The target is DNA topoisomerase IV from Aureicoccus marinus, possibly just one domain of it. The binding site is mostly a surface of strands, with hydrophobic side chains bordered by charged ones, and the binder is a nanobody. All structures here are computed, and every outcome is a prediction from a model rather than a measurement.

Target sequence: MVLLVCLSSCVEQPQRNCKDHHTGDYWVIIEQNGKKDSTLISRTEELQIEEYQQRRDTSYLRWLNDCEFVLRMANPKNKQEEKPLRFKIVSSDETSYAFEYSLVKDKGNPLKGVAIKKR

Starting nanobody: QVKLEESGGGLVQAGGSLRLSCAASGRDISDEWMGWFRQTPGKERELVAAILSSGGPTHYADSVKGRFTISRDNAKSTVYLQMNSLKPEDTAVYYCAAADVDGEKMYWGPGTQVTVSS

Predicted starting complex, target first:
């Protein structure tokens, strides 16, 4: 039984298994200026490596809680890339998760994405 | 809402070919990521092949690279998986999926069985 047995109980709430996504290889889909784009990532407990259009970028990873993490690029090319990003997993299943992200210092209108587990 | 329906599964001998189709209906998802997953009993569902958009980047699992080809026909709202040189280890239920970035979720079809006999 959910902790609160009601018509809006946890049976109807999205199941988030965020820890299942703390490591792994993913195809990440985001929307930028109305267009979908994708990148491949490999995530470990401490790092995320991204491969996009012949660039390979490493970011330092820190989990704030089970479902939220911060990325900071290890070798930023400009001042915008120096700014850490906060990611929040908002739903998941065994093979994917949906997320919102924004600058750590500017939580205005977060951007959205979906990550799909490759293996 | 989006509804995905797979077809084209069945029984085939090793070395044979099948073509899976995934028809999408409801909201227009022609520029969304779509993919094929497969699952055998007792194992986790694995990504087999995916395509970002019409004519966009594709991806294949190492185990199917060179044998399977994903494509899409946006006029028919359909994604295809051409499976050649099939092996018994390709036996699985194949699922079509679509990523809805704005809706923050994935859509899944009910699956189609592919059985490859030796």

Numbering runs sequentially along each chain rather than following an antibody scheme. Mutations are always in the nanobody, and each candidate is built on and compared with the best design so far.

## Candidate 1

In p.Trp33Tyr + p.Glu104Leu, the CDR1 tryptophan starts against target Trp27, Ile29 and Ile116, and the CDR3 glutamate lies near target Val90, Lys112 and Glu100. The modelled interface improves, and both mutations are kept. Tyr33 hydrogen-bonds to target Ser38, while Leu104 reaches target Ala98. Removing the repulsion with Glu100 plausibly helps, though neither mutation is tested alone.

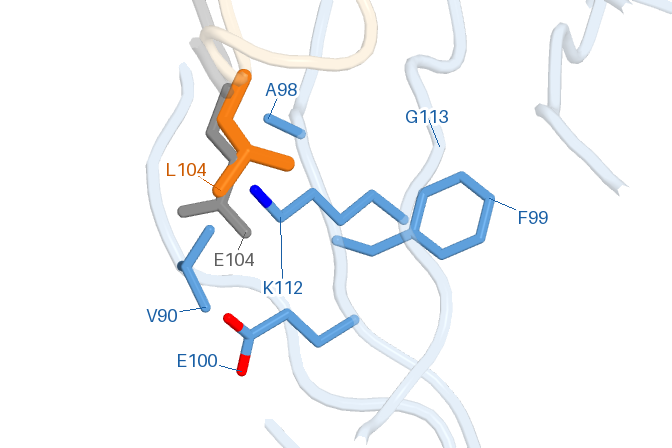
p.Glu104Leu near target Val90, Ala98, Glu100 and Lys112, with the old side chain gray, the new one orange and target residues blue. Throughout, dashed lines are the polar contacts of just the one model drawn; only those that persist from model to model count as bonds in the text.

## Candidate 2

Next, p.Tyr33Glu + p.Ala50Gly replaces that Ser38-bonding tyrosine and a CDR2 alanine resting on target Trp27. The pair is predicted to be harmful. Both positions largely let go of Trp27, and the CDR1 salt bridges to target Lys36 disappear. A charge beside this hydrophobic patch may be unwelcome.

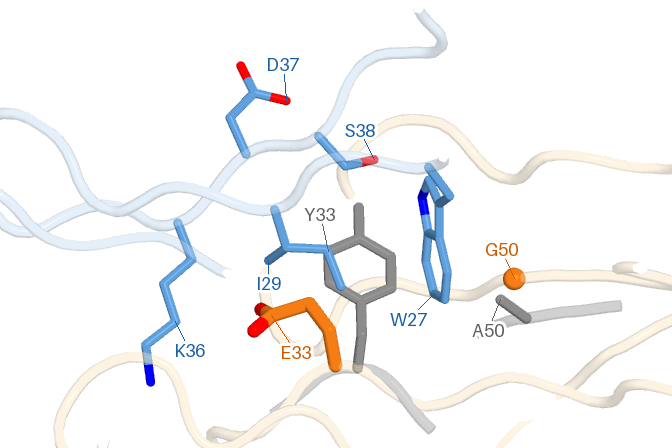
p.Tyr33Glu + p.Ala50Gly with target Trp27, Ile29, Lys36 and Ser38.

## Candidate 3

p.Glu32Trp + p.Asp102His removes two acids: Glu32 pairs with target Lys36, and Asp102 sits near target Glu31 while making a backbone hydrogen bond with target Lys112. The modelled interface deteriorates sharply. No reliable pose emerges, so there are no contacts to explain why.

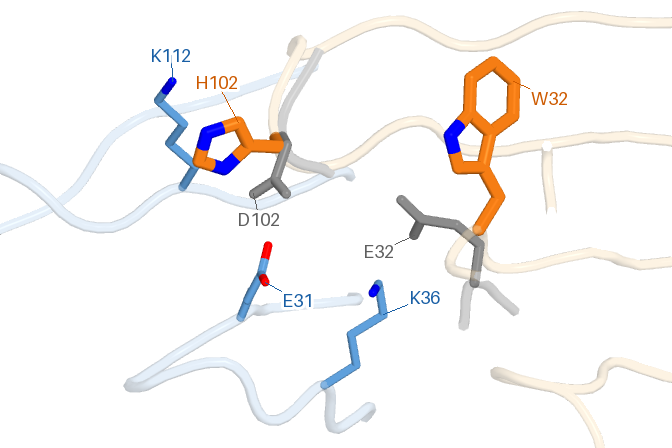
p.Glu32Trp + p.Asp102His with target Glu31, Lys36 and Lys112.

## Candidate 4

With p.Tyr33Ala + p.Met106Phe, the tyrosine changes again, along with a CDR3 methionine touching target Val114 and Ile116. This is predicted to be helpful and becomes the best design so far. Ala33 still meets target Trp27 and Ile29, and Phe106 spreads across both, plus target Ser96 and Val114 through Ile116. The ring may cover the hydrophobic patch well enough to make bulk at 33 unnecessary.

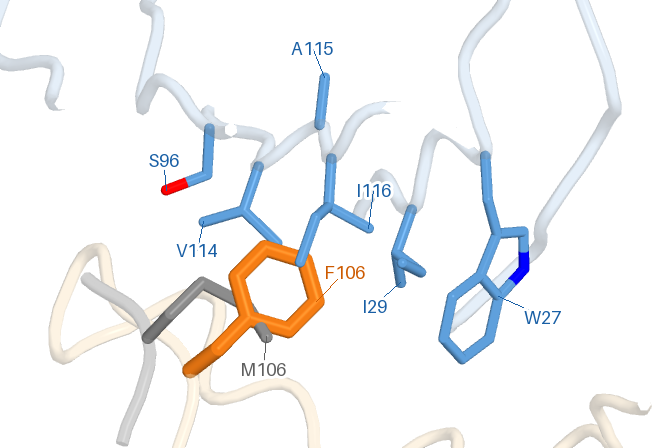
p.Met106Phe with target Trp27, Ile29, Ser96 and Val114 through Ile116.

## Candidate 5

p.Leu104Gly + p.Phe106Leu trims the leucine on target Ala98 and Lys112, and the new ring. The modelled interface is about unchanged, so neither is kept. Gly104 only grazes the target and Leu106 retains just target Ile116. A new hydrogen bond from binder Thr58 to target Ser38 may compensate.

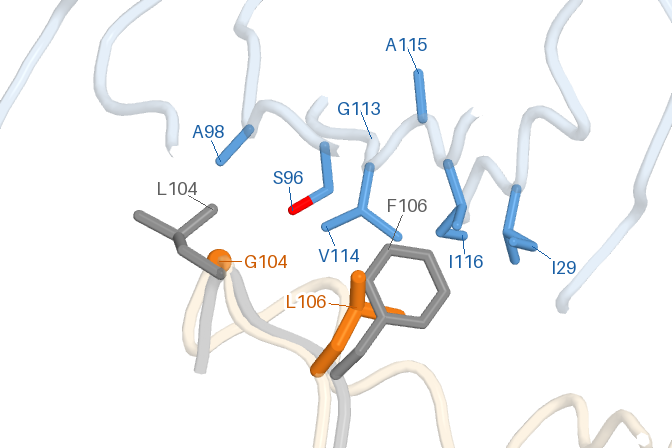
p.Leu104Gly + p.Phe106Leu with target Ala98, Val114 and Ile116.

## Candidate 6

In CDR2, p.Ser53Asn + p.Pro57His changes a serine without lasting contacts and a proline that brushes target Gln53. The pair is predicted to be harmless but is not adopted. Asn53 stays unengaged and His57 hydrogen-bonds to Gln53, a probably exposed bond that offers little over water.

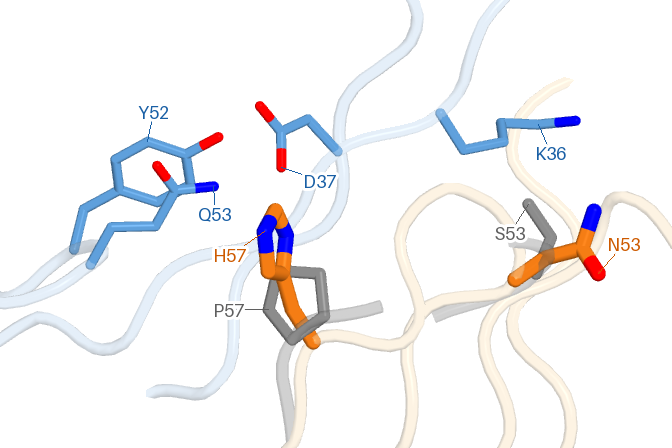
p.Ser53Asn + p.Pro57His with target Asp37, Tyr52 and Gln53.

## Candidate 7

p.Leu52Tyr + p.Phe106Tyr alters the CDR2 leucine on target Asp37 and the ring on the hydrophobic patch. Here the modelled interface deteriorates. Binder Tyr52 gains no partners. Tyr106 hydrogen-bonds to the target backbone but loses target Ile29, and binder His59 loses its bond to target Ser38. The new bonds may not repay the burial of a hydroxyl.

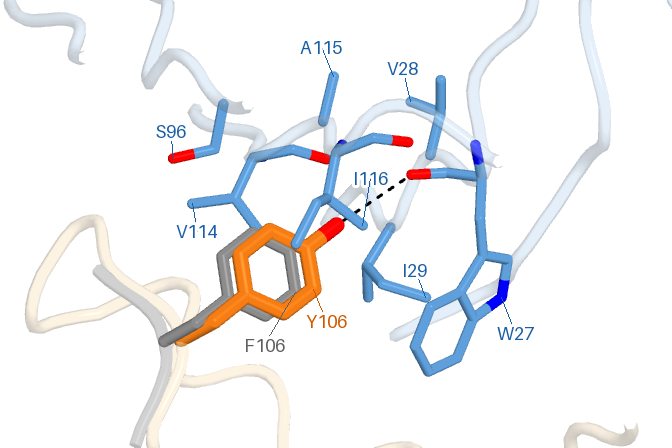
p.Phe106Tyr with target Trp27, Ile29, Val114 and Ile116.

## Candidate 8

p.Leu52Val + p.Val101Ile changes the same leucine and a CDR3 valine lying on target Ile29, Lys36 and Lys112. The modelled interface improves, and this is now the best design so far. Val52 touches target Lys36 through Ser38, Ile101 adds target Ile30, Glu31 and Gly113, and binder His59 bonds to the Ser38 backbone. Closer packing is the likely reason.

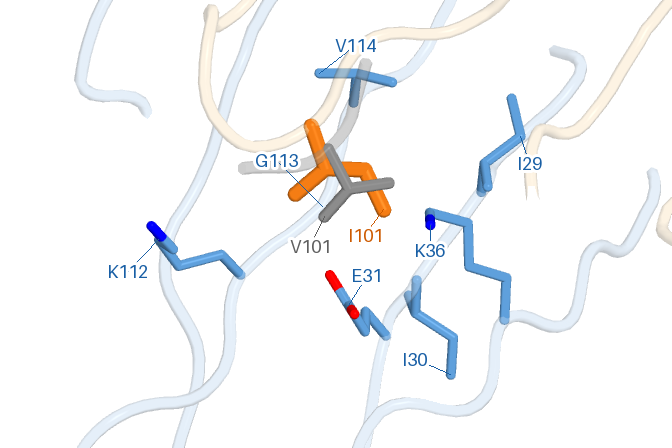
p.Val101Ile with target Ile29 through Glu31, Lys36, Lys112 and Gly113.

## Candidate 9

p.Ala50Gly + p.Ile101Val shortens the alanine on target Trp27 and undoes the new isoleucine. Both together are predicted to be harmless, without earning a place. Gly50 hardly reaches Trp27, and Val101 gives up target Ile30 and Glu31. This hints that Val52 contributes to candidate 8's gain, and that Glu33 is candidate 2's larger problem.

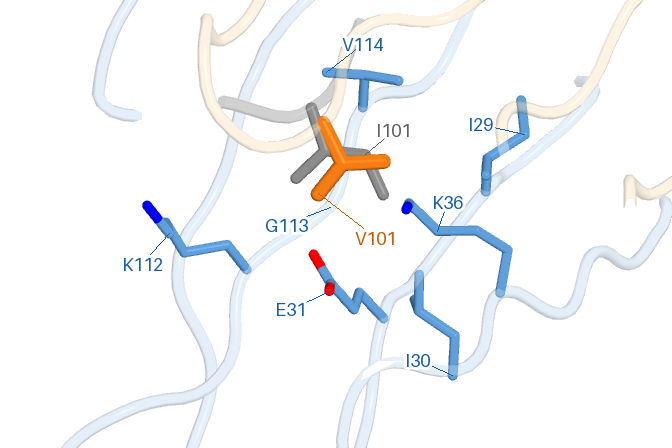
p.Ile101Val with target Ile29 through Glu31, Lys36 and Lys112.

## Candidate 10

p.Glu32Asp + p.Phe106Leu shortens the acid paired with target Lys36 and removes the ring from the patch. The combination is predicted to be harmful. Asp32 finds no stable partner, and Leu106 keeps only target Ile116. Since Leu106 is tolerated in candidate 5, the acid's shorter reach is the likelier cause.

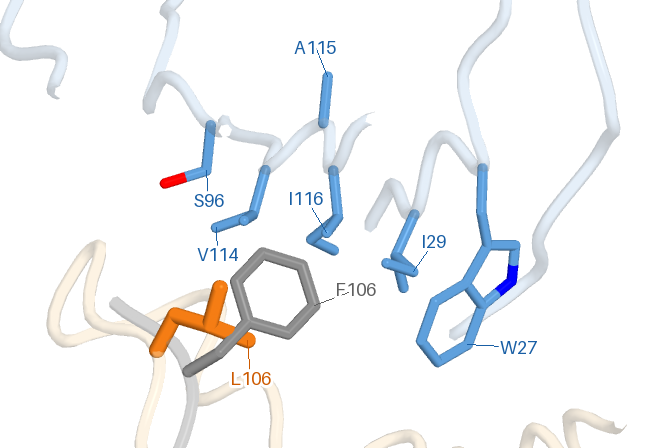
p.Phe106Leu with target Trp27, Ile29, Val114 and Ile116.

## Candidate 11

In CDR3, p.Ala99Asp + p.Asp102Asn adds a charge at the alanine touching target Ile29 and removes one near target Glu31. The modelled interface deteriorates, even though Asp99 forms a salt bridge with target Lys36 and Asn102 ends the repulsion. Stripping water from a carboxylate beside Ile29 may cost more than these gains return.

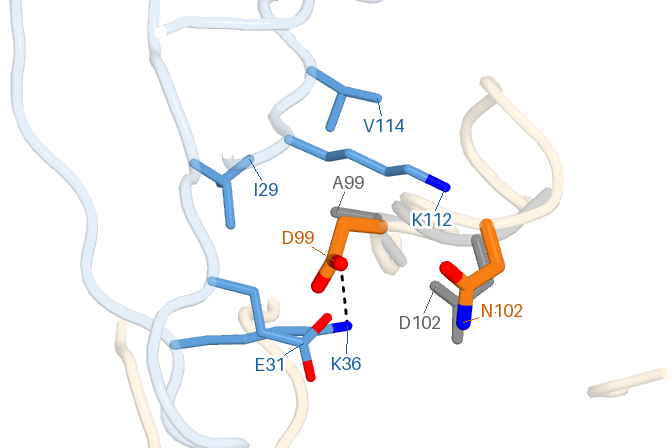
p.Ala99Asp + p.Asp102Asn with target Ile29, Glu31, Lys36 and Lys112.

## Candidate 12

p.Ala50Glu + p.Phe106Pro replaces two residues that touch target Trp27. The modelled interface holds about level, and the best design so far stays. Pro106 touches only target Ser96 and Ile116, but Glu50 hydrogen-bonds to target Trp27 and Ser38, which may offset the lost packing.

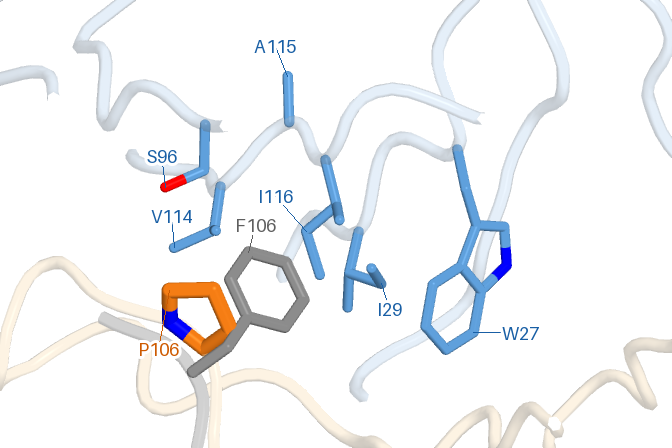
p.Phe106Pro with target Trp27, Ser96, Val114 and Ile116.

## Candidate 13

p.Gly35Met + p.Asp102Gln changes a CDR1 glycine that skims target Trp27, and the acid near target Glu31. This is predicted to be very harmful. Met35 reaches target Ile116 and Gln102 bonds to Glu31, but the pose shifts, breaking binder Ala33's packing and Glu32's salt bridge. The methionine may act as a wedge.

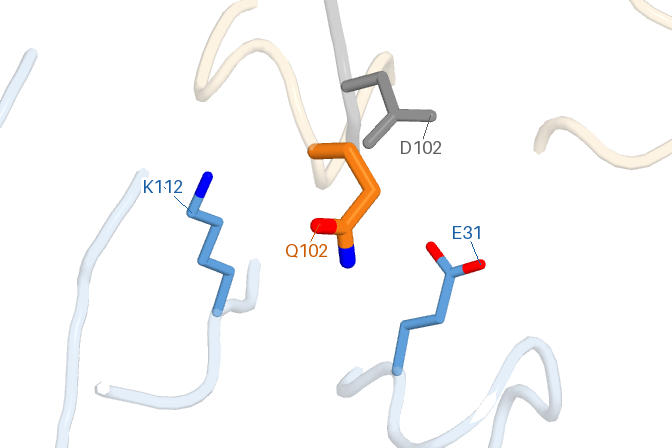
p.Asp102Gln with target Glu31 and Lys112.

## Candidate 14

p.Pro57Lys + p.Ile101Gln swaps a proline at the fringe, near target Asp37, and the isoleucine between target Ile29 and Lys112. The modelled interface deteriorates. Lys57 pairs with Asp37 and Gln101 bonds to the backbone of target Ile30, but Ile29 packing at 101 and binder Glu32's salt bridge are lost. The trade appears to be a poor one.

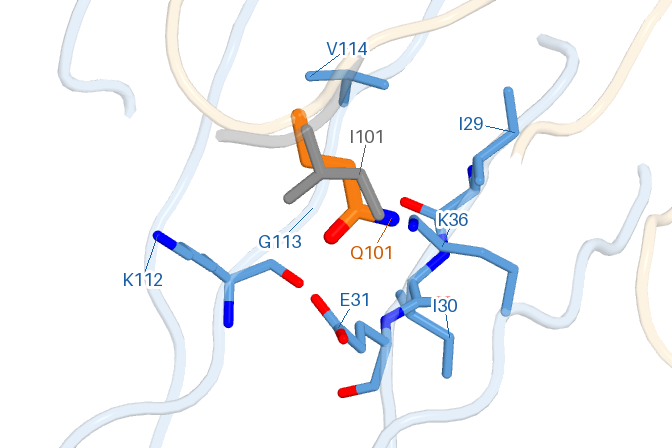
p.Ile101Gln with target Ile29, Ile30, Lys36 and Gly113.

## Candidate 15

p.Ala99Tyr + p.Ile101Tyr puts rings at two positions contacting target Ile29. A large deterioration of the modelled interface follows. Tyr99 adds target Val114, while Tyr101 loses target Ile29, Ile30 and Gly113. The rings probably crowd this space.

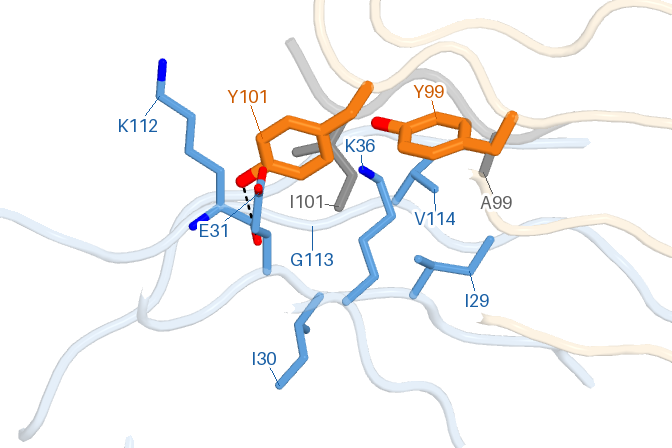
p.Ala99Tyr + p.Ile101Tyr with target Ile29, Glu31, Lys36 and Val114.

## Candidate 16

p.Gly35Phe + p.Ile101Leu changes the glycine by target Trp27 and the isoleucine on target Ile29. It is predicted to be strongly harmful. Leu101 keeps much of the packing and Phe35 contacts the hydrophobic patch, but binder Ala33 and Phe37 both lose Trp27. Bulk at 35 may push its neighbours away.

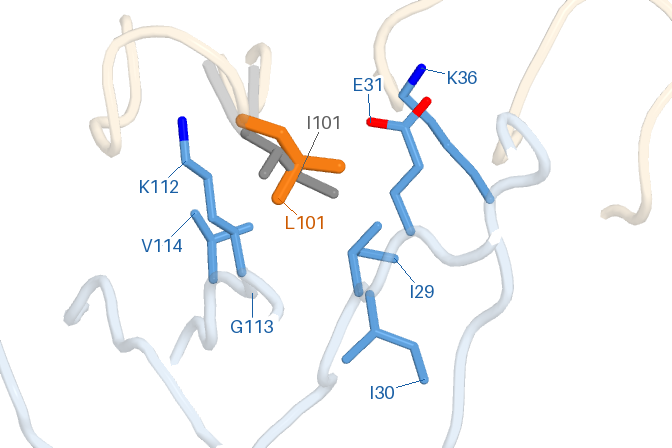
p.Ile101Leu with target Ile29, Glu31, Lys36 and Val114.

## Candidate 17

p.Gly35Leu + p.Leu104Ile alters that glycine and the leucine on target Ala98. The modelled interface deteriorates greatly. Ile104 adds target Val90 and Leu35 meets target Trp27, yet binder Phe37 loses Trp27 and Glu32 its salt bridge. Position 35 is the common suspect across candidates 13, 16 and 17.

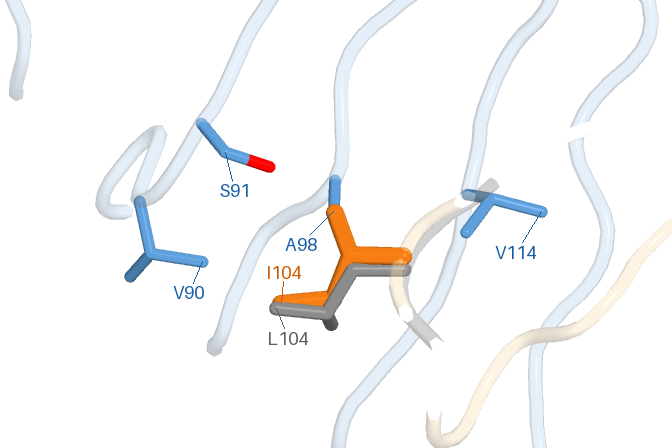
p.Leu104Ile with target Val90, Ser91, Ala98 and Val114.

## Candidate 18

p.Glu32Arg + p.Phe106Tyr reverses the charge facing target Lys36 and adds a hydroxyl to the ring on the patch. The pair is predicted to be severely harmful. Arg32 has no settled contact, probably being repelled by the lysine, and Tyr106 holds only target Ile116.

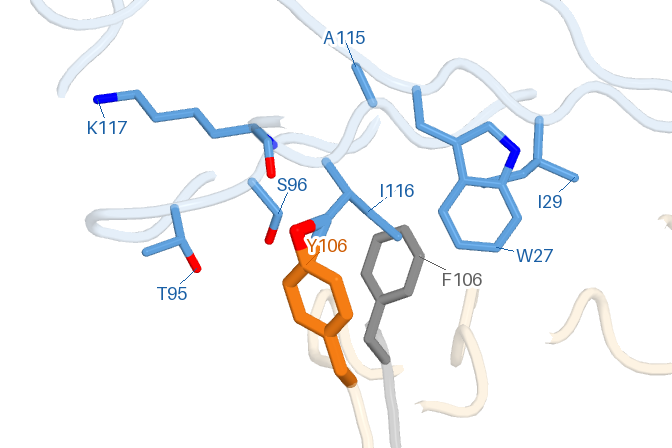
p.Phe106Tyr with target Trp27, Ile29, Ser96 and Ile116.

## Candidate 19

p.Ala50Leu + p.Ile101His replaces the alanine on target Trp27 and the isoleucine on target Ile29. The modelled interface deteriorates steeply. Leu50 spreads over the patch and His101 bonds to the backbone of target Lys112, but His101 loses Ile29, the pose moves, and binder Ala33 and Phe37 leave Trp27. Either substitution could be a poor fit.

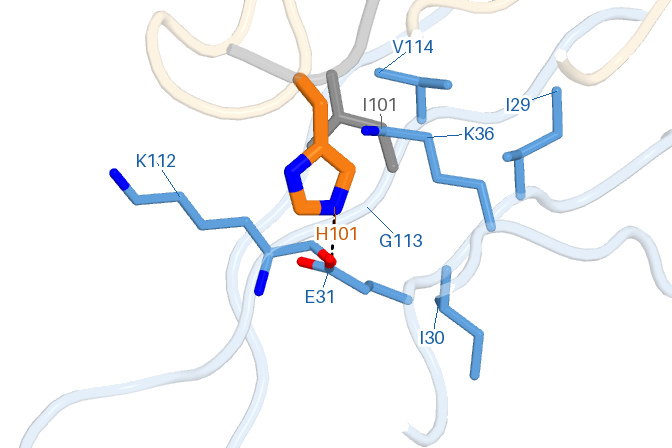
p.Ile101His with target Ile29, Lys36 and Lys112.

## What this target wants

The best design overall is candidate 8, carrying p.Trp33Ala + p.Leu52Val + p.Val101Ile + p.Glu104Leu + p.Met106Phe. Its modelled interface is confident and much improved over the start.

Final nanobody: QVKLEESGGGLVQAGGSLRLSCAASGRDISDEAMGWFRQTPGKERELVAAIVSSGGPTHYADSVKGRFTISRDNAKSTVYLQMNSLKPEDTAVYYCAAADIDGLKFYWGPGTQVTVSS

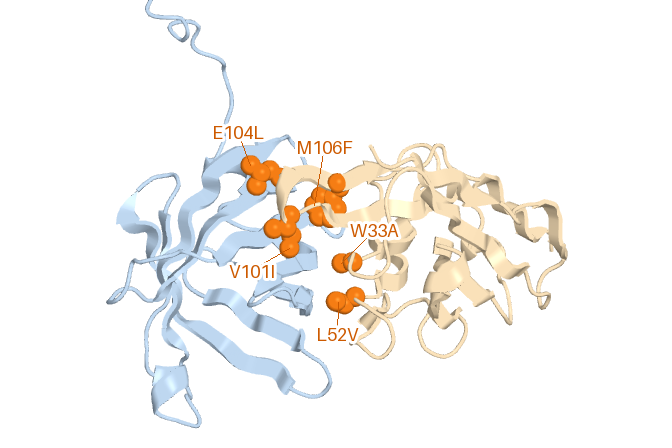
The final complex, with the target pale blue, the binder pale orange and side chains that differ from the start as orange spheres.

The predictions favor nonpolar cover for target Trp27, Ile29 and Ile116, supplied by binder Ala33, Ala50, Ala99, Phe106 and framework Phe37, Leu47 and Trp108. Phenylalanine packs broadly at 106, although leucine and proline are tolerated in some pairings. Compact, beta-branched side chains suit 101 (isoleucine or valine) and 52 (valine), and an uncharged residue suits 104. Around this core, binder Asp31 and Glu32 pair with target Lys36, and His59 bonds to target Ser38.

Since mutations always come in pairs, individual blame is an inference. Still, the predictions favor keeping binder Gly35, Glu32 and Asp102, the last despite its neighbouring like charge. They argue against acids at 33 or 99, rings at 99, polar or aromatic residues at 101, and tyrosine at 106. Extra hydrogen bonds or salt bridges bring no predicted gain when they come at the expense of the existing fit.